Design review of a minibinder against a bacterial HEPN domain-containing protein

The target, a bacterial HEPN domain-containing protein, has this sequence: MNEVVREWIEKAEGDYLTAGREIEITDRPNYDAVCFHAQQCVEKLMKAVLISHGVTPPRTHGLIRLNELVQSARPAWSWPLIDFRVLDRAAVGFRYPGEAADVGEARESLDVATRLREKLLELLSDQQ

The starting design is a minibinder of 79 residues: HHHLSKEEALEEFRERLAVIEEQLEALQAQKAAGEPIDQAEKKRLLDALDEASQDAYDAGLDPRDVMPAIIELQNRLLQ

Folding the sequences together gives this model.
Amino acid sequence: MNEVVREWIEKAEGDYLTAGREIEITDRPNYDAVCFHAQQCVEKLMKAVLISHGVTPPRTHGLIRLNELVQSARPAWSWPLIDFRVLDRAAVGFRYPGEAADVGEARESLDVATRLREKLLELLSDQQ
Amino acid sequence: HHHLSKEEALEEFRERLAVIEEQLEALQAQKAAGEPIDQAEKKRLLDALDEASQDAYDAGLDPRDVMPAIIELQNRLLQ
């Protein structure tokens, strides 16, 4: 495995673990941080997939753009676009003072990230 | 040397995206008319958005100020 790809995976795993710990906090969990780290996990894994195929990932946080690039590199890859919208909206959307993600949004983001993480790690292990 | 303030850099970024959005609307008009989408132009616009993201990072702009607009236009192009 390429050393740069391994570093991206390690950073993505760090984001996943951070989101998982934060959502389980019983005293004032930061649900915005759960959503942020869930999106960051998927973003970094998709960038790792691109690098593993010799594609330099753009410096974008947009998951639908990254998904288009992954699908171009791996034509059999397919994922419902709504899941990327969930992650991107929850992590990079504007929040006015007094607005914060609730537990439902945080759980949805983490659940989506969990499924994508599993499949993206499989893709990186198989290197098809 | 050109030393742009963050306010000036953000304004130039918004102007750049307004041009891209106008060109995206021309592509959407092609689709609405039942014409084949110009795939080369679609790719050019996606690349232009990637470049705008890179330039925003290089100028030190806060991603929260710039990425919502980038993501919206990317999503419209990829729908």
């Amino acid at each position: 495995m390429n050393e740069v790809v391994r570093e991206w995976i390690e950073k993505a795993e760090g984001d996943y673990l951070t989101a998982g710990r934060e959502i389980e906090i019983t005293d004032r969990p930061n649900y915005d941080a759960v959503c942020f780290h869930a999106q960051q996990c998927v973003e970094k894994l998709m960038k790792a997939v691109l690098i593993s195929h010799g594609v330099t990932p753009p410096r974008t946080h947009g998951l639908i753009r990254l998904n288009e690039l992954v699908q171009s590199a791996r034509p059999a890859w397919s994922w419902p676009l709504i899941d990327f919208r969930v992650l991107d909206r929850a992590a990079v959307g504007f929040r006015y003072p007094g607005e914060a993600a609730d537990v439902g949004e945080a759980r949805e983001s983490l659940d989506v990230a969990t499924r994508l993480r599993e499949k993206l790690l499989e893709l990186l292990s198989d290197q098809q | 040397h050109h030393h742009l303030s963050k306010e000036e850099a953000l304004e130039e970024f918004r102007e750049r995206l307004a041009v891209i959005e106008e060109q995206l609307e021309a592509l959407q008009a092609q689709k609405a008319a039942g014409e084949p989408i110009d795939q080369a132009e679609k790719k050019r616009l996606l690349d232009a958005l990637d470049e705008a993201s890179q330039d925003a990072y290089d100028a030190g702009l806060d991603p929260r100020d710039v990425m919502p607009a980038i993501i919206e236009l990317q999503n419209r192009l990829l729908q």

The site centres on a target loop running from P58 to G62 and the adjoining helix, which carries I64, R65 and E68. In the starting design, binder helix 2 sets D47 and D50 against target R65, and D58 against target R59. Binder helix 3 lays M67, I71 and L78 along the loop and helix. All structures and outcomes here are computed rather than measured, each effect coming from a comparison of predicted interfaces.

The Q79→L variant is predicted to be a far weaker binder than the starting design, which remains the current lead. Q79 ends the binder chain and only grazes target L81 and R85. With leucine there, the binder cannot be placed reliably on the target. Such slight original contacts do not explain so large a loss.

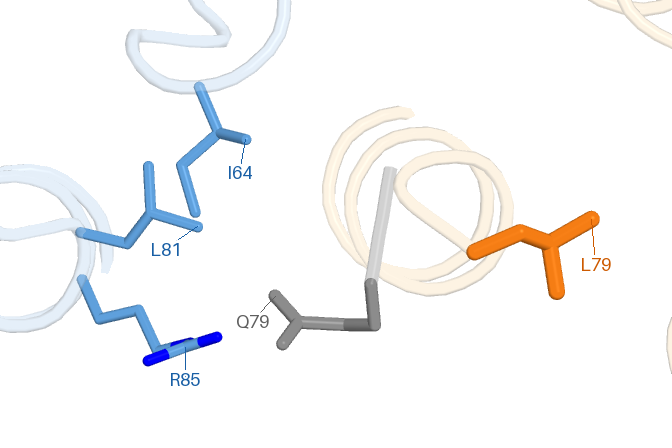
Q79→L laid onto the earlier pose near target I64, L81 and R85, with the old side chain gray, the new one orange and target residues blue. Dashes in these pictures mark polar contacts in a single prediction; a bond that most other predictions lack is treated as absent in the text.

Together, Q54→E, P63→R and N75→D are expected to strengthen the complex greatly, and this variant becomes the current lead. Binder P63 hardly reaches target H61, whereas R63 rests against F36 and H61, hydrogen-bonds to H61 and forms a salt bridge with E43. Binder N75 lies against target I64, while D75 pairs with R85 and R89. Binder E54 has less contact with target R59 than Q54 did, and the pose shifts. The new charge pairs plausibly help, but no single mutation can be credited.

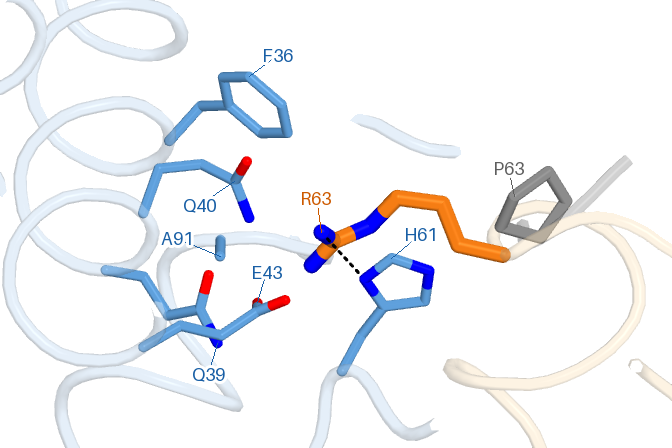
P63→R with target F36, Q39, Q40, E43 and H61.

Against the current lead, the L78→E variant loses heavily on predicted affinity and is dropped. Binder L78, on helix 3, sits against target I64 and L81. Glutamate still meets I64 but brings its charge close to target E68. A carboxylate probably fits poorly on a hydrophobic patch bordered by another acid.

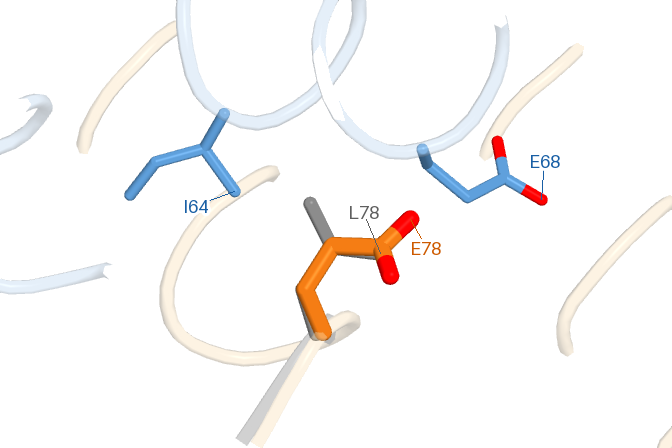
L78→E near target I64 and E68, with the old binder laid onto the new pose.

With D50→G, D75→M and L78→K combined, modelled binding is sharply diminished, and the current lead stands. No reliable pose emerges. The mutations remove the side chains that meet target R65, pair with R85 and R89, and cover I64 and L81, respectively. Glycine may also loosen binder helix 2, but the damage cannot be apportioned.

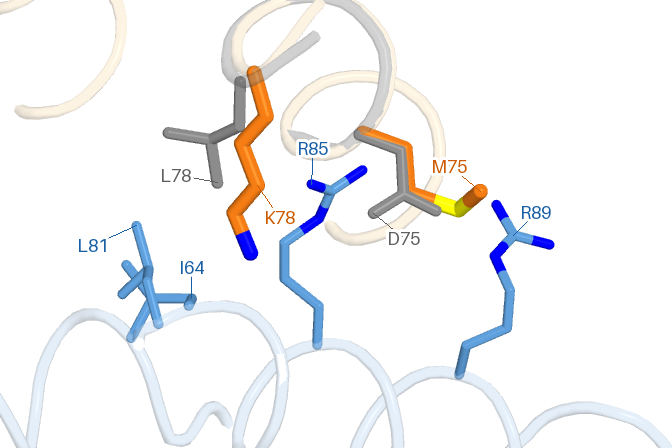
L78→K and D75→M laid onto the earlier pose, with target I64, L81, R85 and R89.

The A26→V variant is predicted to bind much like the current lead and is not kept. The position lies on binder helix 1, where neither alanine nor valine makes lasting contact with the target.

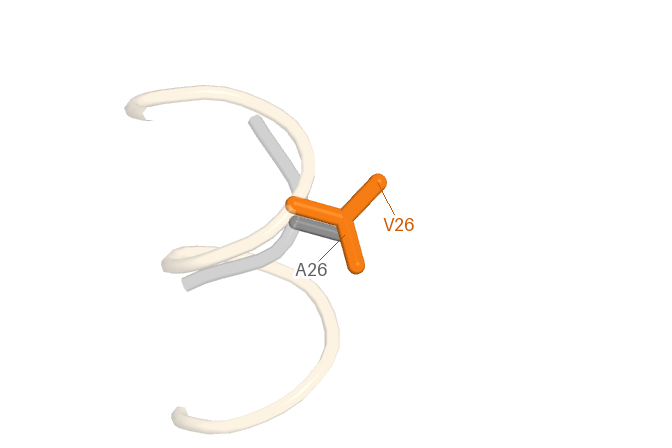
A26→V, with no target residue close enough to be drawn.

I71→V is expected to strengthen the complex, and it joins the current lead. On binder helix 3, both side chains lie against target D88, R89 and V92, and binder M67 now also reaches target G62. Valine is shorter by one carbon, so the gain may come from letting the helix settle more comfortably on the target.

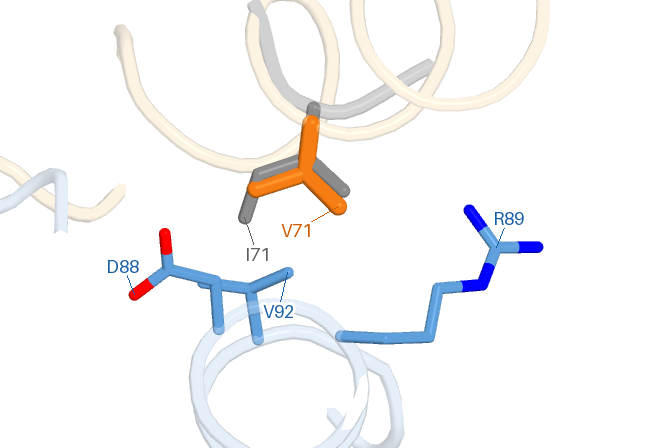
I71→V with target D88, R89 and V92.

Against the current lead, the D58→I variant loses on computed affinity and is set aside. Binder D58, on helix 2, forms a salt bridge with target R59, while isoleucine finds no lasting partner. The pose shifts and other helix 2 contacts rearrange, apparently without making up for the lost charge pair.

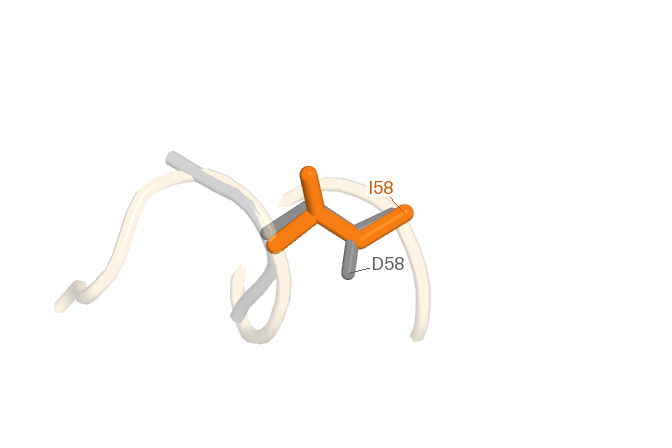
D58→I, with the old binder laid onto the new pose and no target residue close enough to be drawn.

With S53→E, modelled binding is enhanced, and the variant becomes the current lead. Binder S53, on helix 2, has no steady hold on the target. Glutamate reaches the loop, lying against target T60 and hydrogen-bonding to both T60 and the backbone of H61. Its length and its ability to accept hydrogen bonds probably suit this spot. The pose also shifts: binder K43 loses its salt bridge with target E68, while binder D47 moves away from that acid to pair with R65, and binder L46 settles on the same arginine.

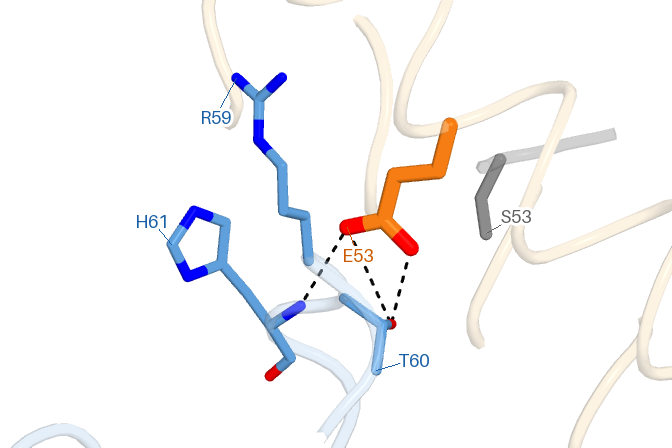
S53→E with target R59, T60 and H61.

The D65→E variant is predicted to bind about as well as the current lead, which keeps aspartate. Binder D65, on helix 3, forms a salt bridge with target R95 that glutamate does not maintain. That bridge therefore seems to contribute little.

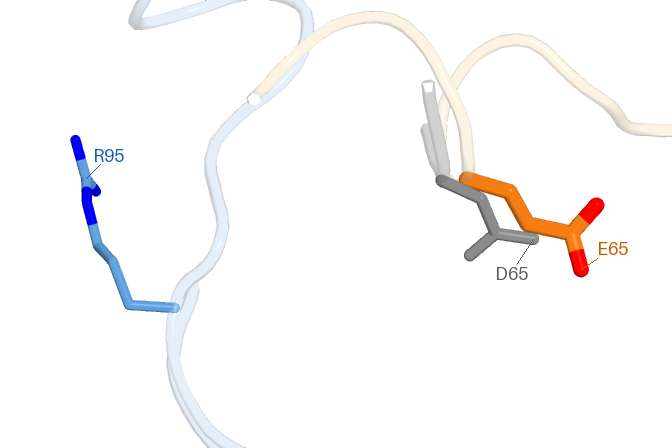
D65→E with target R95.

E53→R is expected to weaken the complex severely and is not carried forward. Binder E53 hydrogen-bonds to target T60 and the H61 backbone, and with arginine no dependable pose is found. Arginine is larger, oppositely charged and a hydrogen-bond donor, so it probably cannot serve where the loop favors an acceptor.

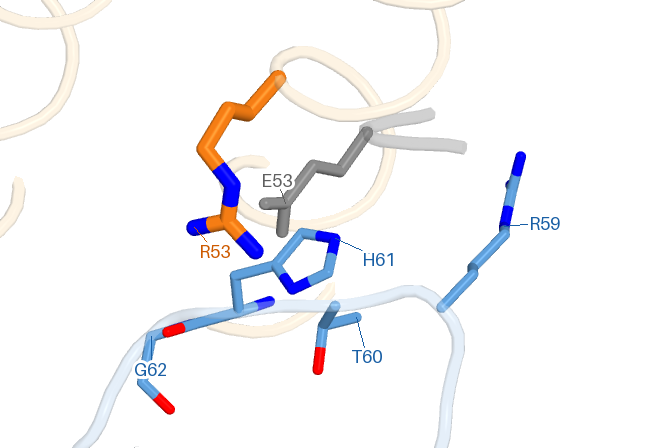
E53→R with target R59, T60, H61 and G62.

Against the current lead, the R63→N variant roughly ties on predicted affinity, and arginine stays. Binder R63 engages target F36, Q39, E43 and H61, whereas asparagine only brushes H61 and V92. New contacts from binder R64 to target R95 and from binder M67 to target D88 may compensate. Extensive as the R63 network looks, it appears dispensable in this background.

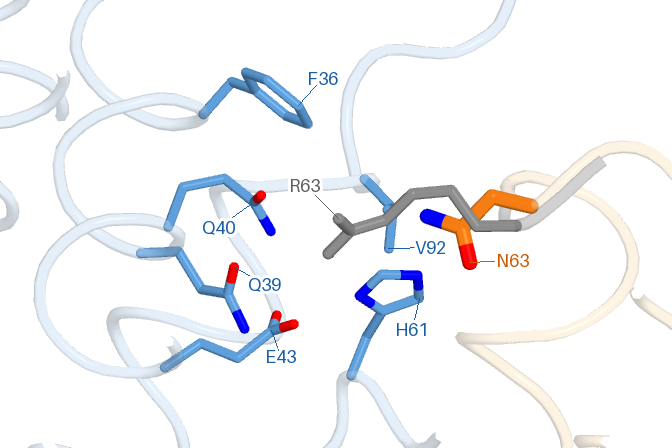
R63→N with target F36, Q39, Q40, E43, H61 and V92.

With M67→E, computed binding is essentially preserved, and the current lead is unchanged. Like methionine, glutamate at this helix 3 position lies against target H61 and V92, though its charge comes near target D88. Binder R63 also loses its contact with F36 and its hydrogen bond to H61. The packing that remains may be enough.

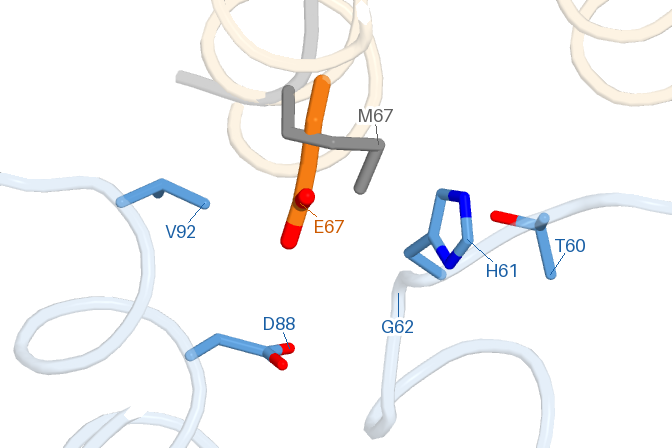
M67→E with target T60, H61, G62, D88 and V92.

The V71→A variant is predicted to differ little from the current lead in binding, so valine is retained. Alanine gives up the contact with target D88, and binder R64 replaces M67 against target V92. Since valine improves on isoleucine and alanine matches valine, avoiding bulk may matter more here than making contact.

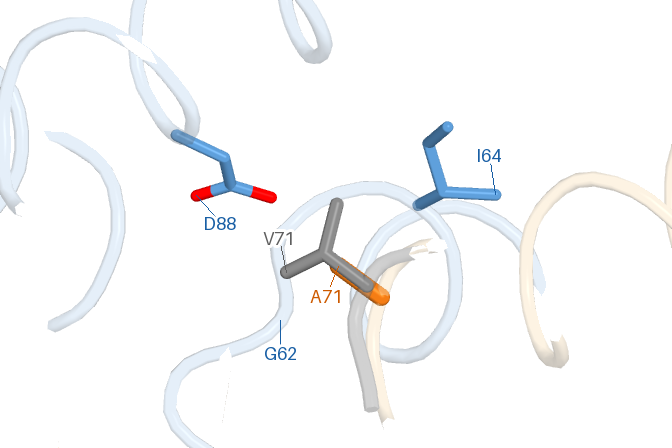
V71→A with target G62, I64 and D88.

The combination of D50→Y, D65→H and M67→F is expected to weaken the complex and is dropped. Binder Y50 lies on target R65 and hydrogen-bonds to E68, but the salt bridges from binder D50 and D47 to R65 disappear, as does the L46 contact. Binder H65 lacks the bridge to target R95, while F67 spreads across target H61, G62, D88 and V92. Because losing the R95 bridge was tolerated earlier, the disruption around R65 is a plausible cause, though it is not isolated.

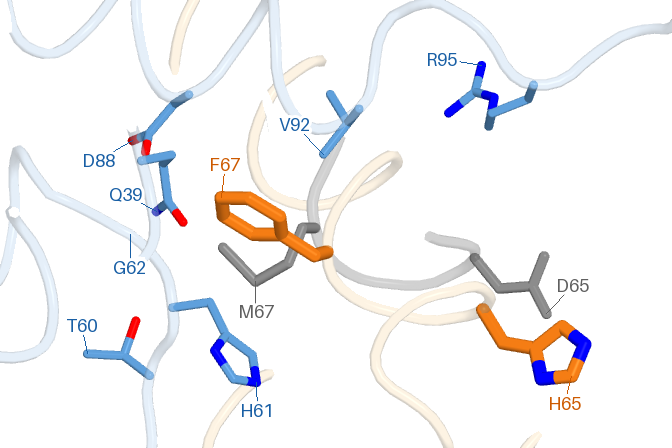
M67→F and D65→H with target residues including H61, G62, D88, V92 and R95.

Against the current lead, the L78→V variant is about level on modelled affinity and is not adopted. Valine keeps leucine's contacts with target I64 and E68 and adds L81, while binder Q74 also reaches I64. Set beside the glutamate result, this suggests that nonpolar character matters more than exact size.

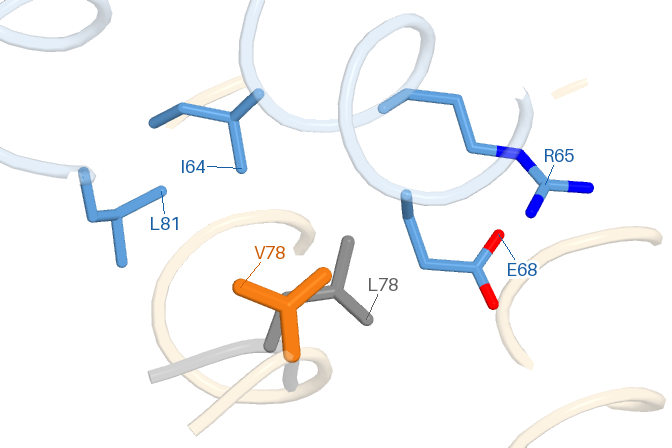
L78→V with target I64, R65, E68 and L81.

With E53→M, predicted binding is greatly diminished, and glutamate stays. Methionine reaches target H61 but makes none of glutamate's hydrogen bonds to the loop. The pose shifts, binder D47 loses its bridge to target R65, and binder D50 ends up near the like charge of target E68. Length alone appears insufficient, which points to the carboxylate as the useful feature.

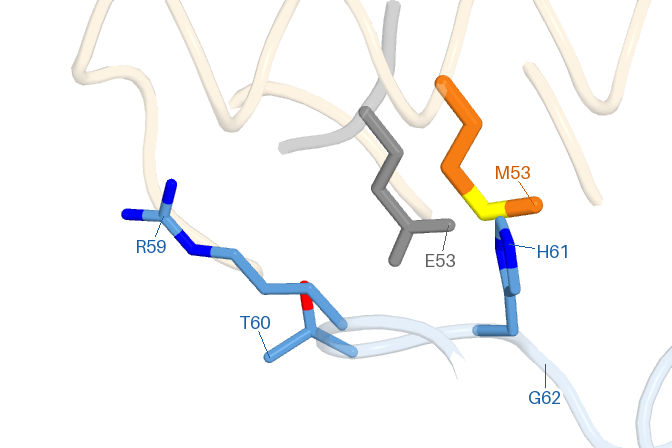
E53→M with target R59, T60, H61 and G62.

The E54→N variant is predicted to bind about as strongly as the current lead and is not taken up. On binder helix 2, E54 lies along target R59 and forms a salt bridge with it. Asparagine offers a hydrogen bond instead, and binder Y57 comes against R59, so a neutral polar partner seems adequate.

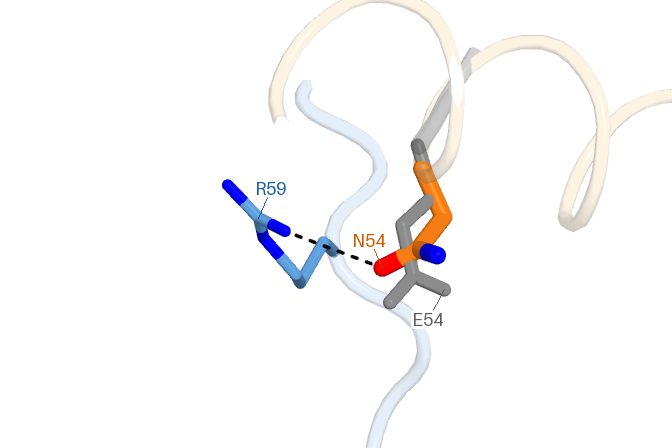
E54→N with target R59.

The best design overall carries S53→E, Q54→E, P63→R, I71→V and N75→D. It is predicted to bind far better than the start, with a confidently modelled interface.

Its sequence is: HHHLSKEEALEEFRERLAVIEEQLEALQAQKAAGEPIDQAEKKRLLDALDEAEEDAYDAGLDRRDVMPAIVELQDRLLQ

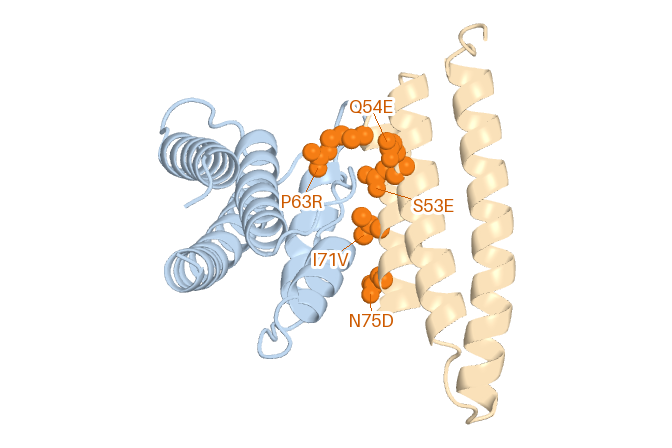
The whole final complex, with the target pale blue, the binder pale orange and side chains that differ from the start as orange spheres.

The predictions favor an acidic face on binder helix 2. The clearest preference is for glutamate at position 53, hydrogen-bonded to target T60 and the H61 backbone. Serine does worse there, and methionine and arginine far worse. On either side, the favored design pairs binder D58 with target R59, and binder D47 and D50 with target R65, although the R65 pairs are not tested alone.

On binder helix 3, the predictions favor a nonpolar leucine or valine at 78 against target I64, and a small side chain, valine or alanine, at 71. Binder D75 facing target R85 belongs to a strongly favorable combination, but its own share is unknown. Binder positions 54, 63, 65 and 67 each tolerate the single substitution tried. The changes to avoid are removing the carboxylate at 53, placing isoleucine at 58, putting an acid at 78 beside target E68, and ending the chain with leucine at 79. Both combinations that replace binder D50 are also disfavored.